Changing a two-helix minibinder against an NTF2 family protein

A tyrosine closes the target's chain, at one edge of a site that mixes hydrophobic side chains with polar and acidic loops. The target is a nuclear transport factor 2 family protein from Actinomycetes, and the binder has 80 residues. Every structure and outcome here comes from computation, with no affinity measured.

Target sequence: MTDRSAVEDLANRYSLAYDTADLDGIEAAFTEDATFSMKIAGNDPMSFGPRAAIMDLMRNSLSSQTDQRRHVNSNLIVEGTEDGVTRTKHYLTLLATEDGQISLLSAGLYSAEIVEEGGTLRFRKLHLDLDKAY

Starting binder: EEEEEEEEREVKSEIRFLIFMIRQLIRQIRRLAKRIVRAANEGDEEAFDEVAERLIEVARNLAVAFRELFEALRELRERQ

Predicted complex (target, then binder):
């Protein structure tokens, strides 16, 4: 069974990397063939892949921000591992700080497929359901 | 045919993300506009200059995002 602590660390390293504009850290969280997808309530789903396309998305997103984001991960469930692929779910609480004000931008549910590469865990698939656009 | 459907889905995803980014950029312009008015009212020259530079940068990013959106929309039309 995949180590729960290692799964939590992957999710937290990914979120910290984004929140600190650490592009190398974001890239390291995904396999080369990874997909990242989003479904924002009231909108059609979006999907990006492979990793190079995910990195283009992240660069564009980070370059347009004027706030400090905090992607807070919680409520992790490790659903199981089959054929080397671990499936998980966890919550997102998304906060932002700008001009001295902290606001709740959105909340959501991450669903992931995680694999081991070279002794480290990486997302092969990461899907985010967001409750609200921002 | 499967490859063409995959490419169409990718273009649609790009369009949706660009619309999402444009909405964020417009909200940031609104927030920065409030800050620059406040800085002007308080006589805070340093804050005024900082926000003005940031507003110009966000406006440039918005123009790029619109250009990319129009290109993606043209590509989608050609695939239809």
């Amino acid at each position: 069974m995949t180590d729960r602590s290692a799964v939590e660390d992957l999710a937290n390293r990914y979120s910290l990397a984004y929140d600190t504009a650490d592009l190398d850290g974001i890239e390291a969280a995904f396999t080369e063939d990874a997909t990242f997808s989003m479904k924002i309530a009231g909108n059609d789903p979006m999907s990006f892949g492979p990793r190079a396309a995910i990195m283009d998305l992240m660069r564009n997103s980070l370059s347009s921000q004027t706030d400090q984001r905090r992607h807070v991960n919680s409520n992790l469930i490790v659903e199981g591992t089959e054929d080397g692929v671990t499936r998980t779910k966890h919550y997102l609480t998304l906060l932002a700080t700008e001009d001295g004000q902290i606001s709740l931008l959105s909340a959501g549910l991450y669903s992931a497929e995680i694999v081991e590469e070279g002794g480290t865990l990486r997302f092969r698939k990461l899907h985010l359901d967001l409750d609200k656009a921002y | 045919e499967e490859e063409e459907e995959e490419e169409e889905r990718e273009v649609k995803s790009e369009i949706r993300f660009l619309i999402f980014m444009i909405r964020q950029l417009i909200r940031q312009i609104r927030r920065l506009a409030k800050r620059i008015v406040r800085a002007a009212n308080e006589g805070d020259e340093e804050a005024f200059d900082e926000v003005a530079e940031r507003l110009i940068e966000v406006a440039r990013n918005l123009a790029v995002a619109f250009r990319e959106l129009f290109e993606a929309l043209r590509e989608l039309r050609e695939r239809q």

Each round changes the incumbent, the best design so far, which stays unless beaten. Changed residues are the binder's, and the partners they touch are the target's.

1. Q: Ser13Lys and Phe17Ile alter the first helix. Ser13 rests against Met46, Ser47 and Phe48 and hydrogen-bonds to Ser47's backbone; Phe17 meets Met46, Phe48 and Leu57. Is predicted binding stronger or weaker? A: Weaker. No reliable pose emerges. Lysine may crowd the target's strand, or isoleucine may underfill the hydrophobic patch.

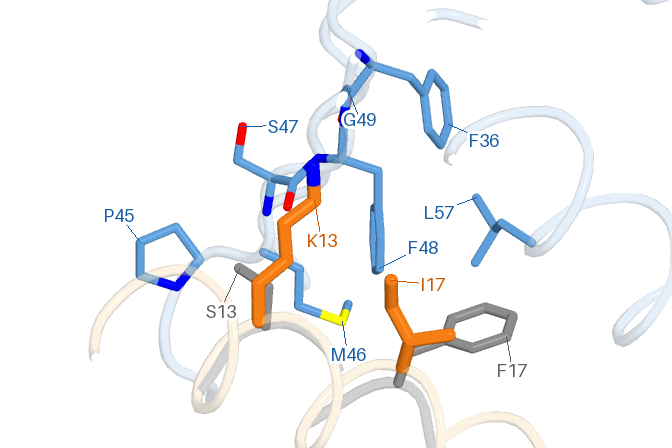
Ser13Lys and Phe17Ile overlaid near target Met46, Phe48 and Leu57, with old side chains gray, new ones orange and target residues blue. The close-ups each come from a single predicted structure, whose polar contacts are dashed; the description keeps to bonds found in a majority of the models.

2. Q: Phe17Met replaces that same ring, and Arg23Val a residue that only brushes Ala133. Do they make a better or worse predicted binder? A: A worse binder, with no trustworthy placement. Losing the ring is the likelier cause, since Arg23 touches so little.

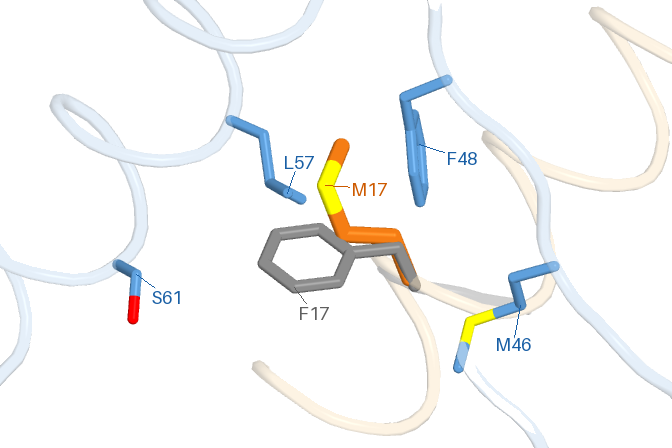
Phe17Met overlaid near target Met46, Phe48 and Leu57.

3. Q: Phe20 lies against Ile40 and Tyr134, while Arg27 touches Tyr134 and hydrogen-bonds to its backbone. Predicted gain, loss or no change from Phe20Gln with Arg27Trp? A: Loss. The pose is uncertain. Both changes could disturb the hold on the terminal tyrosine.

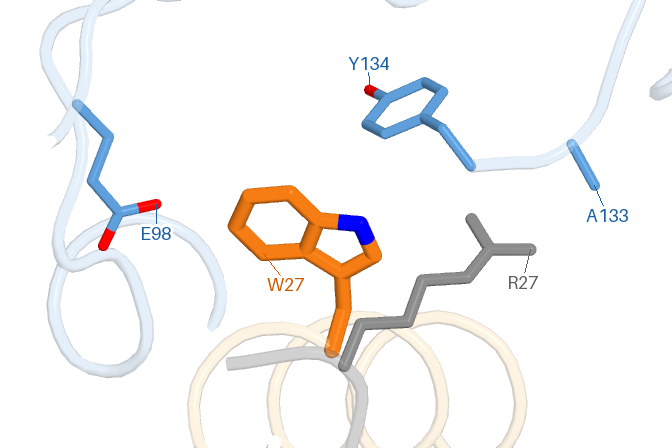
Arg27Trp overlaid near target Glu98, Ala133 and Tyr134.

4. Q: Ser13 adjoins the target's strand, and Leu25 touches Ser64. How do Ser13Phe and Leu25Thr rate for predicted binding? A: Harmful, most likely, with no dependable pose. Lysine and phenylalanine both outsize serine, suggesting little room at position 13, though neither is tested alone.

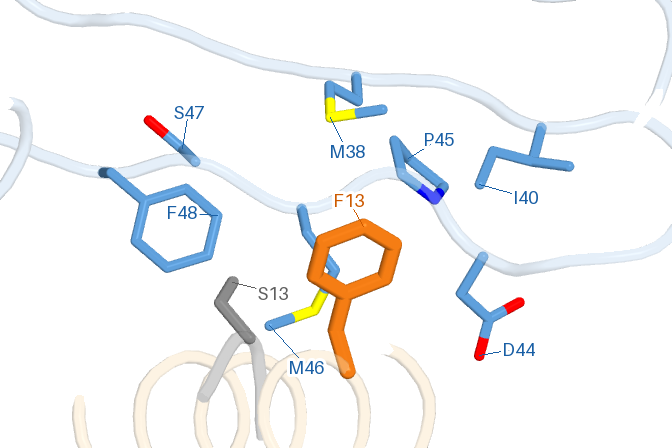
Ser13Phe near target Met46, Ser47 and Phe48.

5. Q: Glu10 grazes Gly49, and Glu68, on the second helix, grazes Asn60. With Glu10Asn and Glu68Arg, is predicted binding stronger or weaker? A: Much stronger, and both carry forward. Asn10 hydrogen-bonds to Gly49's backbone; Arg68 lies against Asn60 and hydrogen-bonds to it. Some contacts elsewhere shift, including binder Gln28 trading Ser64 for Glu98. Both new side chains donate hydrogen bonds as glutamate cannot, which plausibly explains their joint benefit.

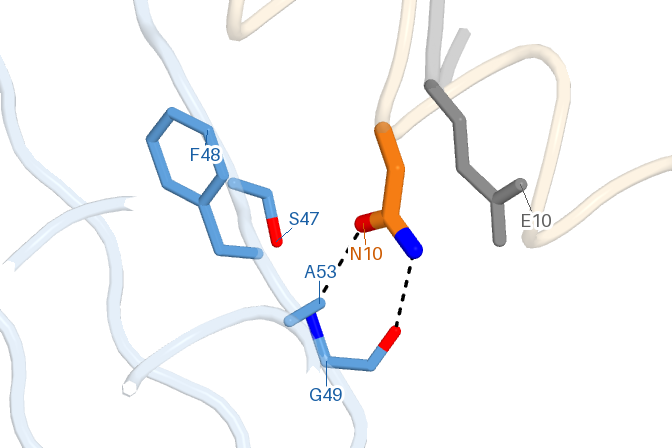
Glu10Asn near target Phe48, Gly49 and Ala53.

6. Q: Met21 now only skims Asn60, Ser61 and Ser64, while Arg68 holds Asn60. Would Met21Glu with Arg68Gln be expected to bind better or worse? A: Worse. Glu21 hydrogen-bonds to Ser64, but Gln68 scarcely reaches Asn60. The shorter side chain at 68, or the added negative charge facing an acidic target, may be responsible.

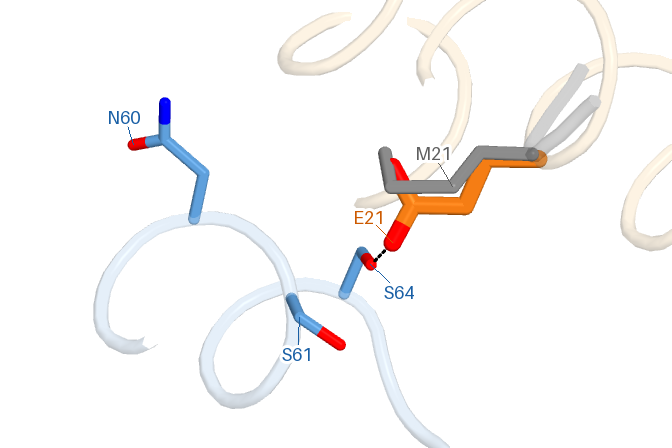
Met21Glu near target Asn60, Ser61 and Ser64.

7. Q: Asn10 bonds to Gly49's backbone, and Arg27 now just brushes Tyr134. Predicted gain, loss or no change from Asn10Met with Arg27Val? A: A large loss, leaving no credible pose. Methionine cannot replace the amide's hydrogen bond, and valine is a poor helix former, so either could contribute.

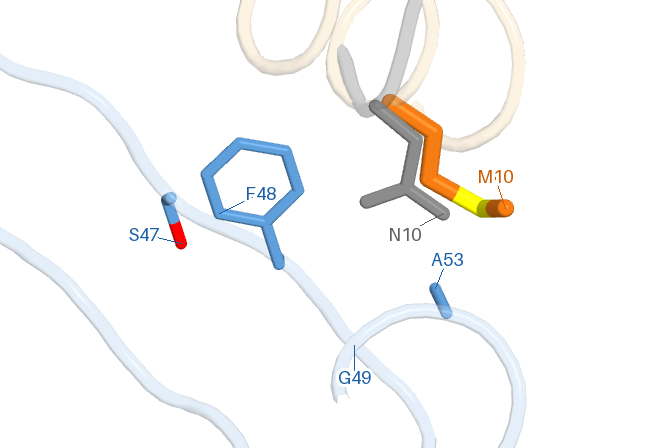
Asn10Met overlaid near target Phe48, Gly49 and Ala53.

8. Q: Glu14 makes glancing contact with Phe48 and Asn60; Gln28 hydrogen-bonds to Thr66 and Glu98. How do Glu14Met and Gln28Arg rate for predicted binding? A: Strongly beneficial, most likely, and both join the incumbent. Met14 nestles among Phe48, Asp56, Leu57 and Asn60. Arg28 keeps the Thr66 bond and forms salt bridges with Asp67 and Glu98, despite the target's nearby Arg69. The pair seems to match chemistry at both places: nonpolar against a hydrophobic patch, positive against acids.

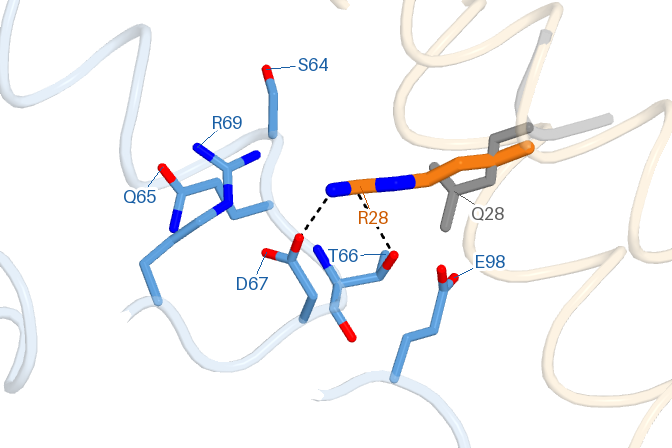
Gln28Arg near target Thr66, Asp67, Arg69 and Glu98.

9. Q: Arg16 lies along Asp44 and Met46 and hydrogen-bonds to Pro45's backbone; Met21 touches Ser64. With Arg16Ile and Met21Asn, is predicted binding stronger or weaker? A: Neither; about equal. Ile16 keeps the packing without the hydrogen bond, while Asn21 gains a bond to Ser64. The effects may be small or may cancel.

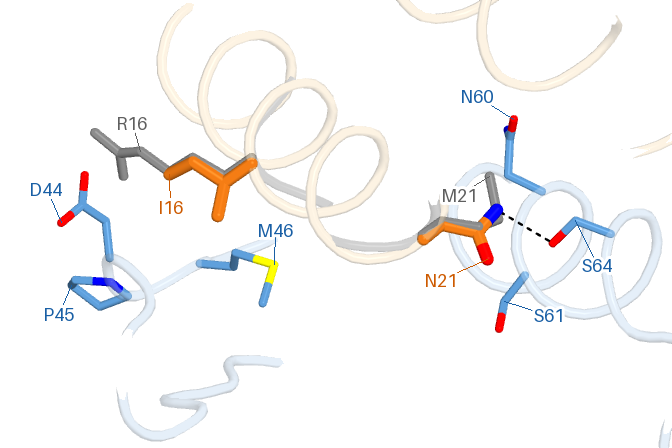
Arg16Ile and Met21Asn near target Asp44, Met46 and Ser64.

10. Q: Asn10 bonds to Gly49, and Phe20 contacts Ile40, Ala133 and Tyr134. Do Asn10Arg and Phe20Met make a better or worse predicted binder? A: A far worse binder. Arg10 retains the backbone bond and reaches Ala53, but Met20 keeps only Ile40. The binder's Glu6 loses Gly49, and its Met14 loses Asn60. Arginine's bulk may unsettle this end of the helix, though Met20 could share the blame.

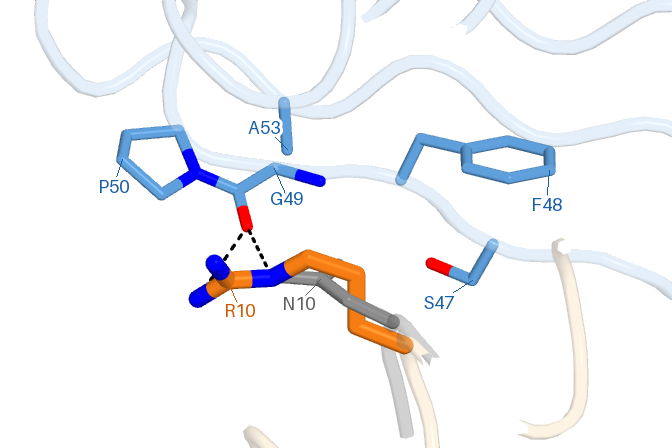
Asn10Arg near target Gly49, Pro50 and Ala53.

11. Q: Met14 fills the patch around Phe48 and Leu57, and Arg28 engages Thr66, Asp67 and Glu98. Predicted gain, loss or no change from Met14Thr with Arg28Leu? A: A large loss. The binder shifts: Thr14 only grazes Ala133, Leu28 finds no lasting partner, and binder Arg35 loses its bridge to Asp99. Removing hydrophobic reach and polar bonding together probably lets the helix slip.

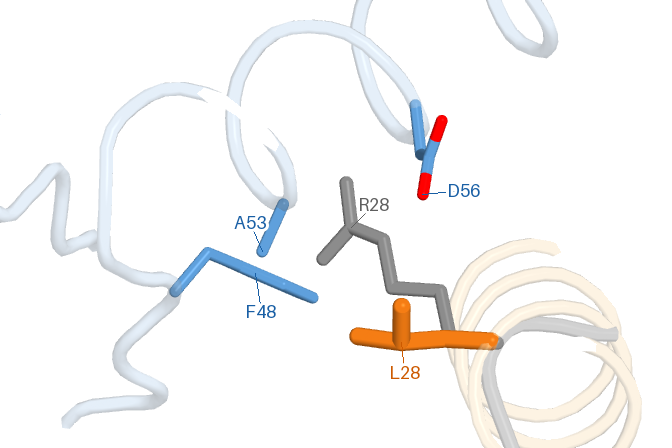
Arg28Leu, with the old binder overlaid on the new pose, near target Phe48, Ala53 and Asp56.

12. Q: Phe17 now touches Leu57, Asn60 and Ser61; Phe20 spans Ile40, Ala133 and Tyr134. How do Phe17Tyr and Phe20Leu rate for predicted binding? A: Neutral, most likely. Tyr17 stays against Leu57 and hydrogen-bonds to Ser61, while Leu20 turns to Met46. Keeping a ring at 17 may explain the contrast with isoleucine and methionine.

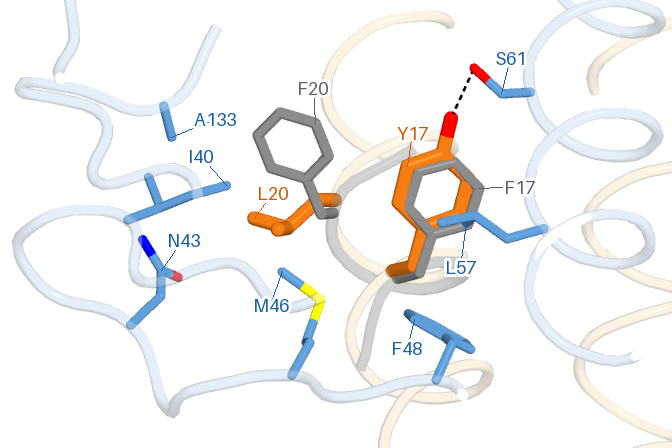
Phe17Tyr and Phe20Leu near target Ile40, Met46, Leu57 and Ser61.

13. Q: Arg28 bridges to Asp67 and Glu98, and Leu32 skims Asp99. With Arg28His and Leu32Val, is predicted binding stronger or weaker? A: Neither; about equal. His28 hydrogen-bonds to Thr66 and Glu98, Val32 has no regular partner, and binder Arg54 gains a bond to Thr66's backbone. A full positive charge at 28 therefore seems dispensable when polar contacts remain.

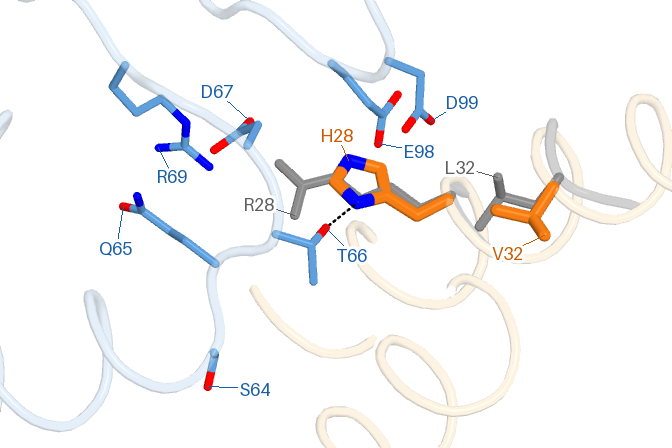
Arg28His and Leu32Val near target Thr66, Glu98 and Asp99.

14. Q: Gln24 hydrogen-bonds to Arg69 and touches Tyr134; Asn61, on the second helix, touches Ser64 and bonds to its backbone. Would Gln24Arg with Asn61Ile be expected to bind better or worse? A: Better, and both carry forward. Arg24 bridges to Asp67, lies against Leu105 and Tyr134, and bonds to the tyrosine's backbone, apparently outweighing repulsion from Arg69. Ile61 keeps only the packing against Ser64. The contacts point toward Arg24, but its share is not isolated.

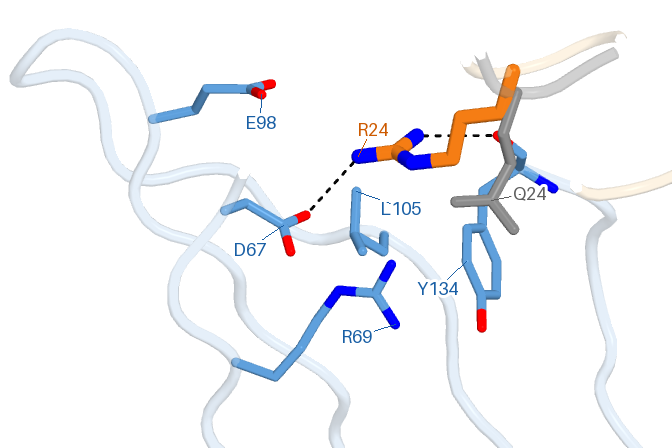
Gln24Arg near target Asp67, Arg69, Leu105 and Tyr134.

15. Q: Neither Glu2 nor Glu57 now touches the target consistently. Predicted gain, loss or no change from Glu2Ala with Glu57Arg? A: No change. The replacements also lack partners, so making the binder less negative here seems to do little.

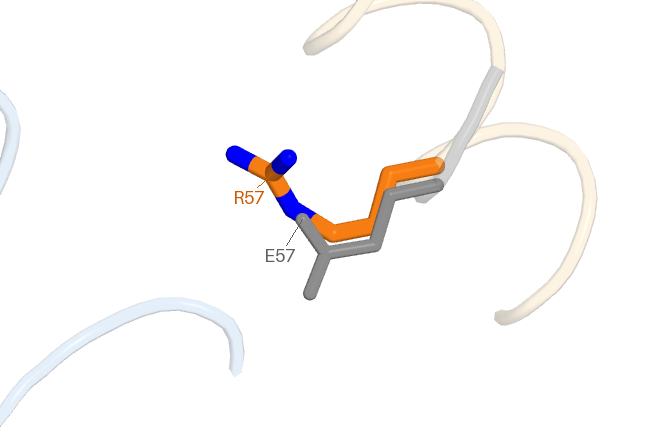
Glu57Arg, with no target residue close enough to draw.

16. Q: Phe20 rests on Ile40, Ala133 and Tyr134, while Ile29 has no persistent partner. How do Phe20Leu and Ile29Val rate for predicted binding? A: Neutral, most likely. Leu20 only brushes Ile40, Asn43 and Met46, and Val29 stays clear of the target. The contacts do not explain why losing the ring costs so little.

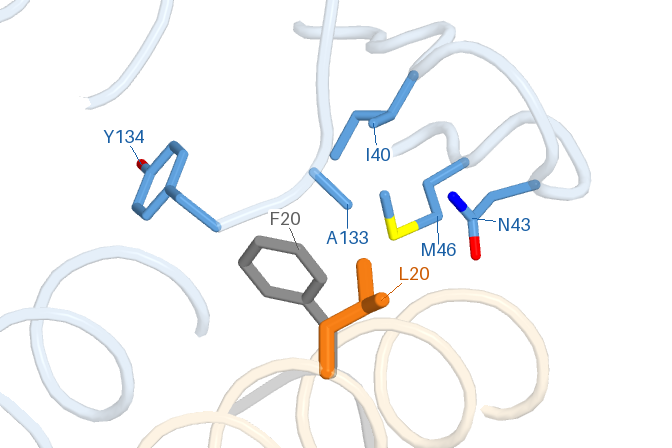
Phe20Leu near target Ile40, Asn43, Met46 and Tyr134.

17. Q: Glu50 and Glu57, on the second helix, both lack stable partners. With Glu50Tyr and Glu57Arg, is predicted binding stronger or weaker? A: Neither; about equal. Tyr50 hydrogen-bonds to Asp99, Arg57 stays unengaged, and Glu98's salt bridge passes from binder Arg31 to binder Arg54. Such exposed bonds may add little because water competes for them.

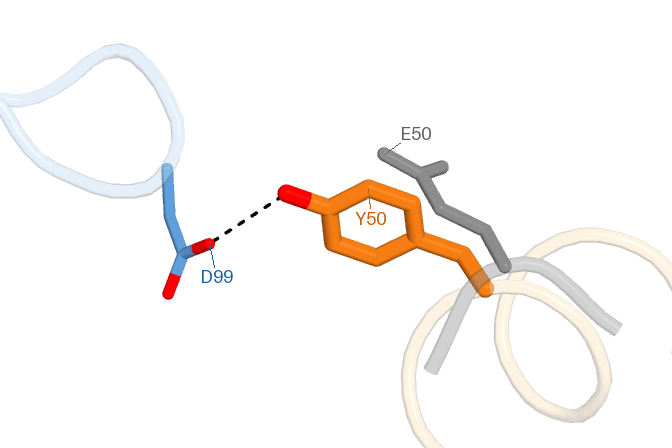
Glu50Tyr near target Asp99.

18. Q: Phe20 contacts Ile40, Ala133 and Tyr134; Arg67 makes no sustained contact. Do Phe20Leu and Arg67Gln make a better or worse predicted binder? A: Neither; it stays comparable. Leu20 again makes only light contacts, and Gln67 has no partner. Leucine's repeated tolerance suggests that position 20 does not need a ring.

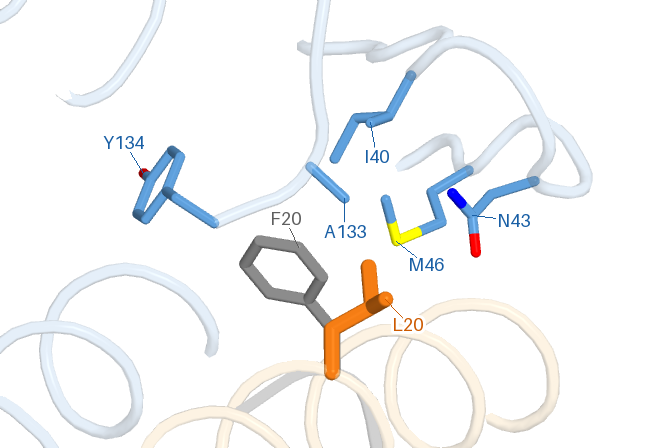
Phe20Leu beside target Ile40, Met46, Ala133 and Tyr134.

The best design is the incumbent from round 14, carrying Glu10Asn, Glu14Met, Gln24Arg, Gln28Arg, Asn61Ile and Glu68Arg. Its modelled interface is confident, and it is predicted to bind far better than the start.

Final binder: EEEEEEEERNVKSMIRFLIFMIRRLIRRIRRLAKRIVRAANEGDEEAFDEVAERLIEVARILAVAFRRLFEALRELRERQ

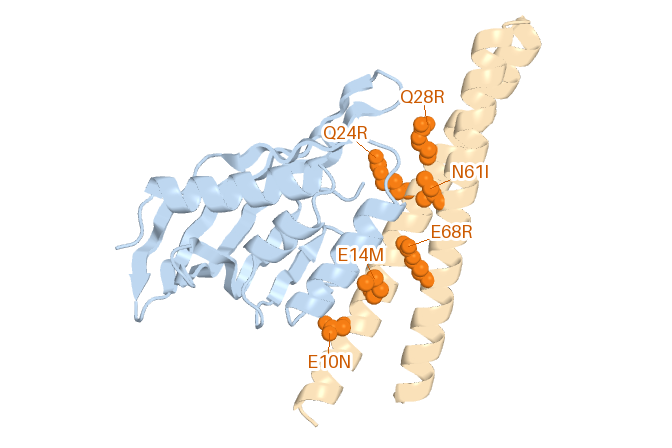
The whole final complex, with the target pale blue, the binder pale orange and changed side chains as orange spheres.

The predictions favor a first helix that follows the target's changing chemistry, although paired changes leave individual credit uncertain. Beside the target's stretch from Met46 to Gly49, they favor asparagine at binder position 10 and a small serine at 13, both bonding to backbone. Over the patch around target Phe48 and Leu57, they favor methionine at 14 and an aromatic ring at 17. Position 20 accepts phenylalanine or leucine.

Toward the target's Asp67, Glu98, Asp99 and Tyr134, they favor arginine at 24 and arginine or histidine at 28, with the binder's Arg27, Arg31, Arg35 and Arg54 in support. On the second helix, Arg68 reaches the target's Asn60 and Ser63.

The predictions argue against long side chains at 10, bulk at 13, losing the ring at 17, and shortening 14 while making 28 nonpolar. Changes at positions without target partners offer little expected gain.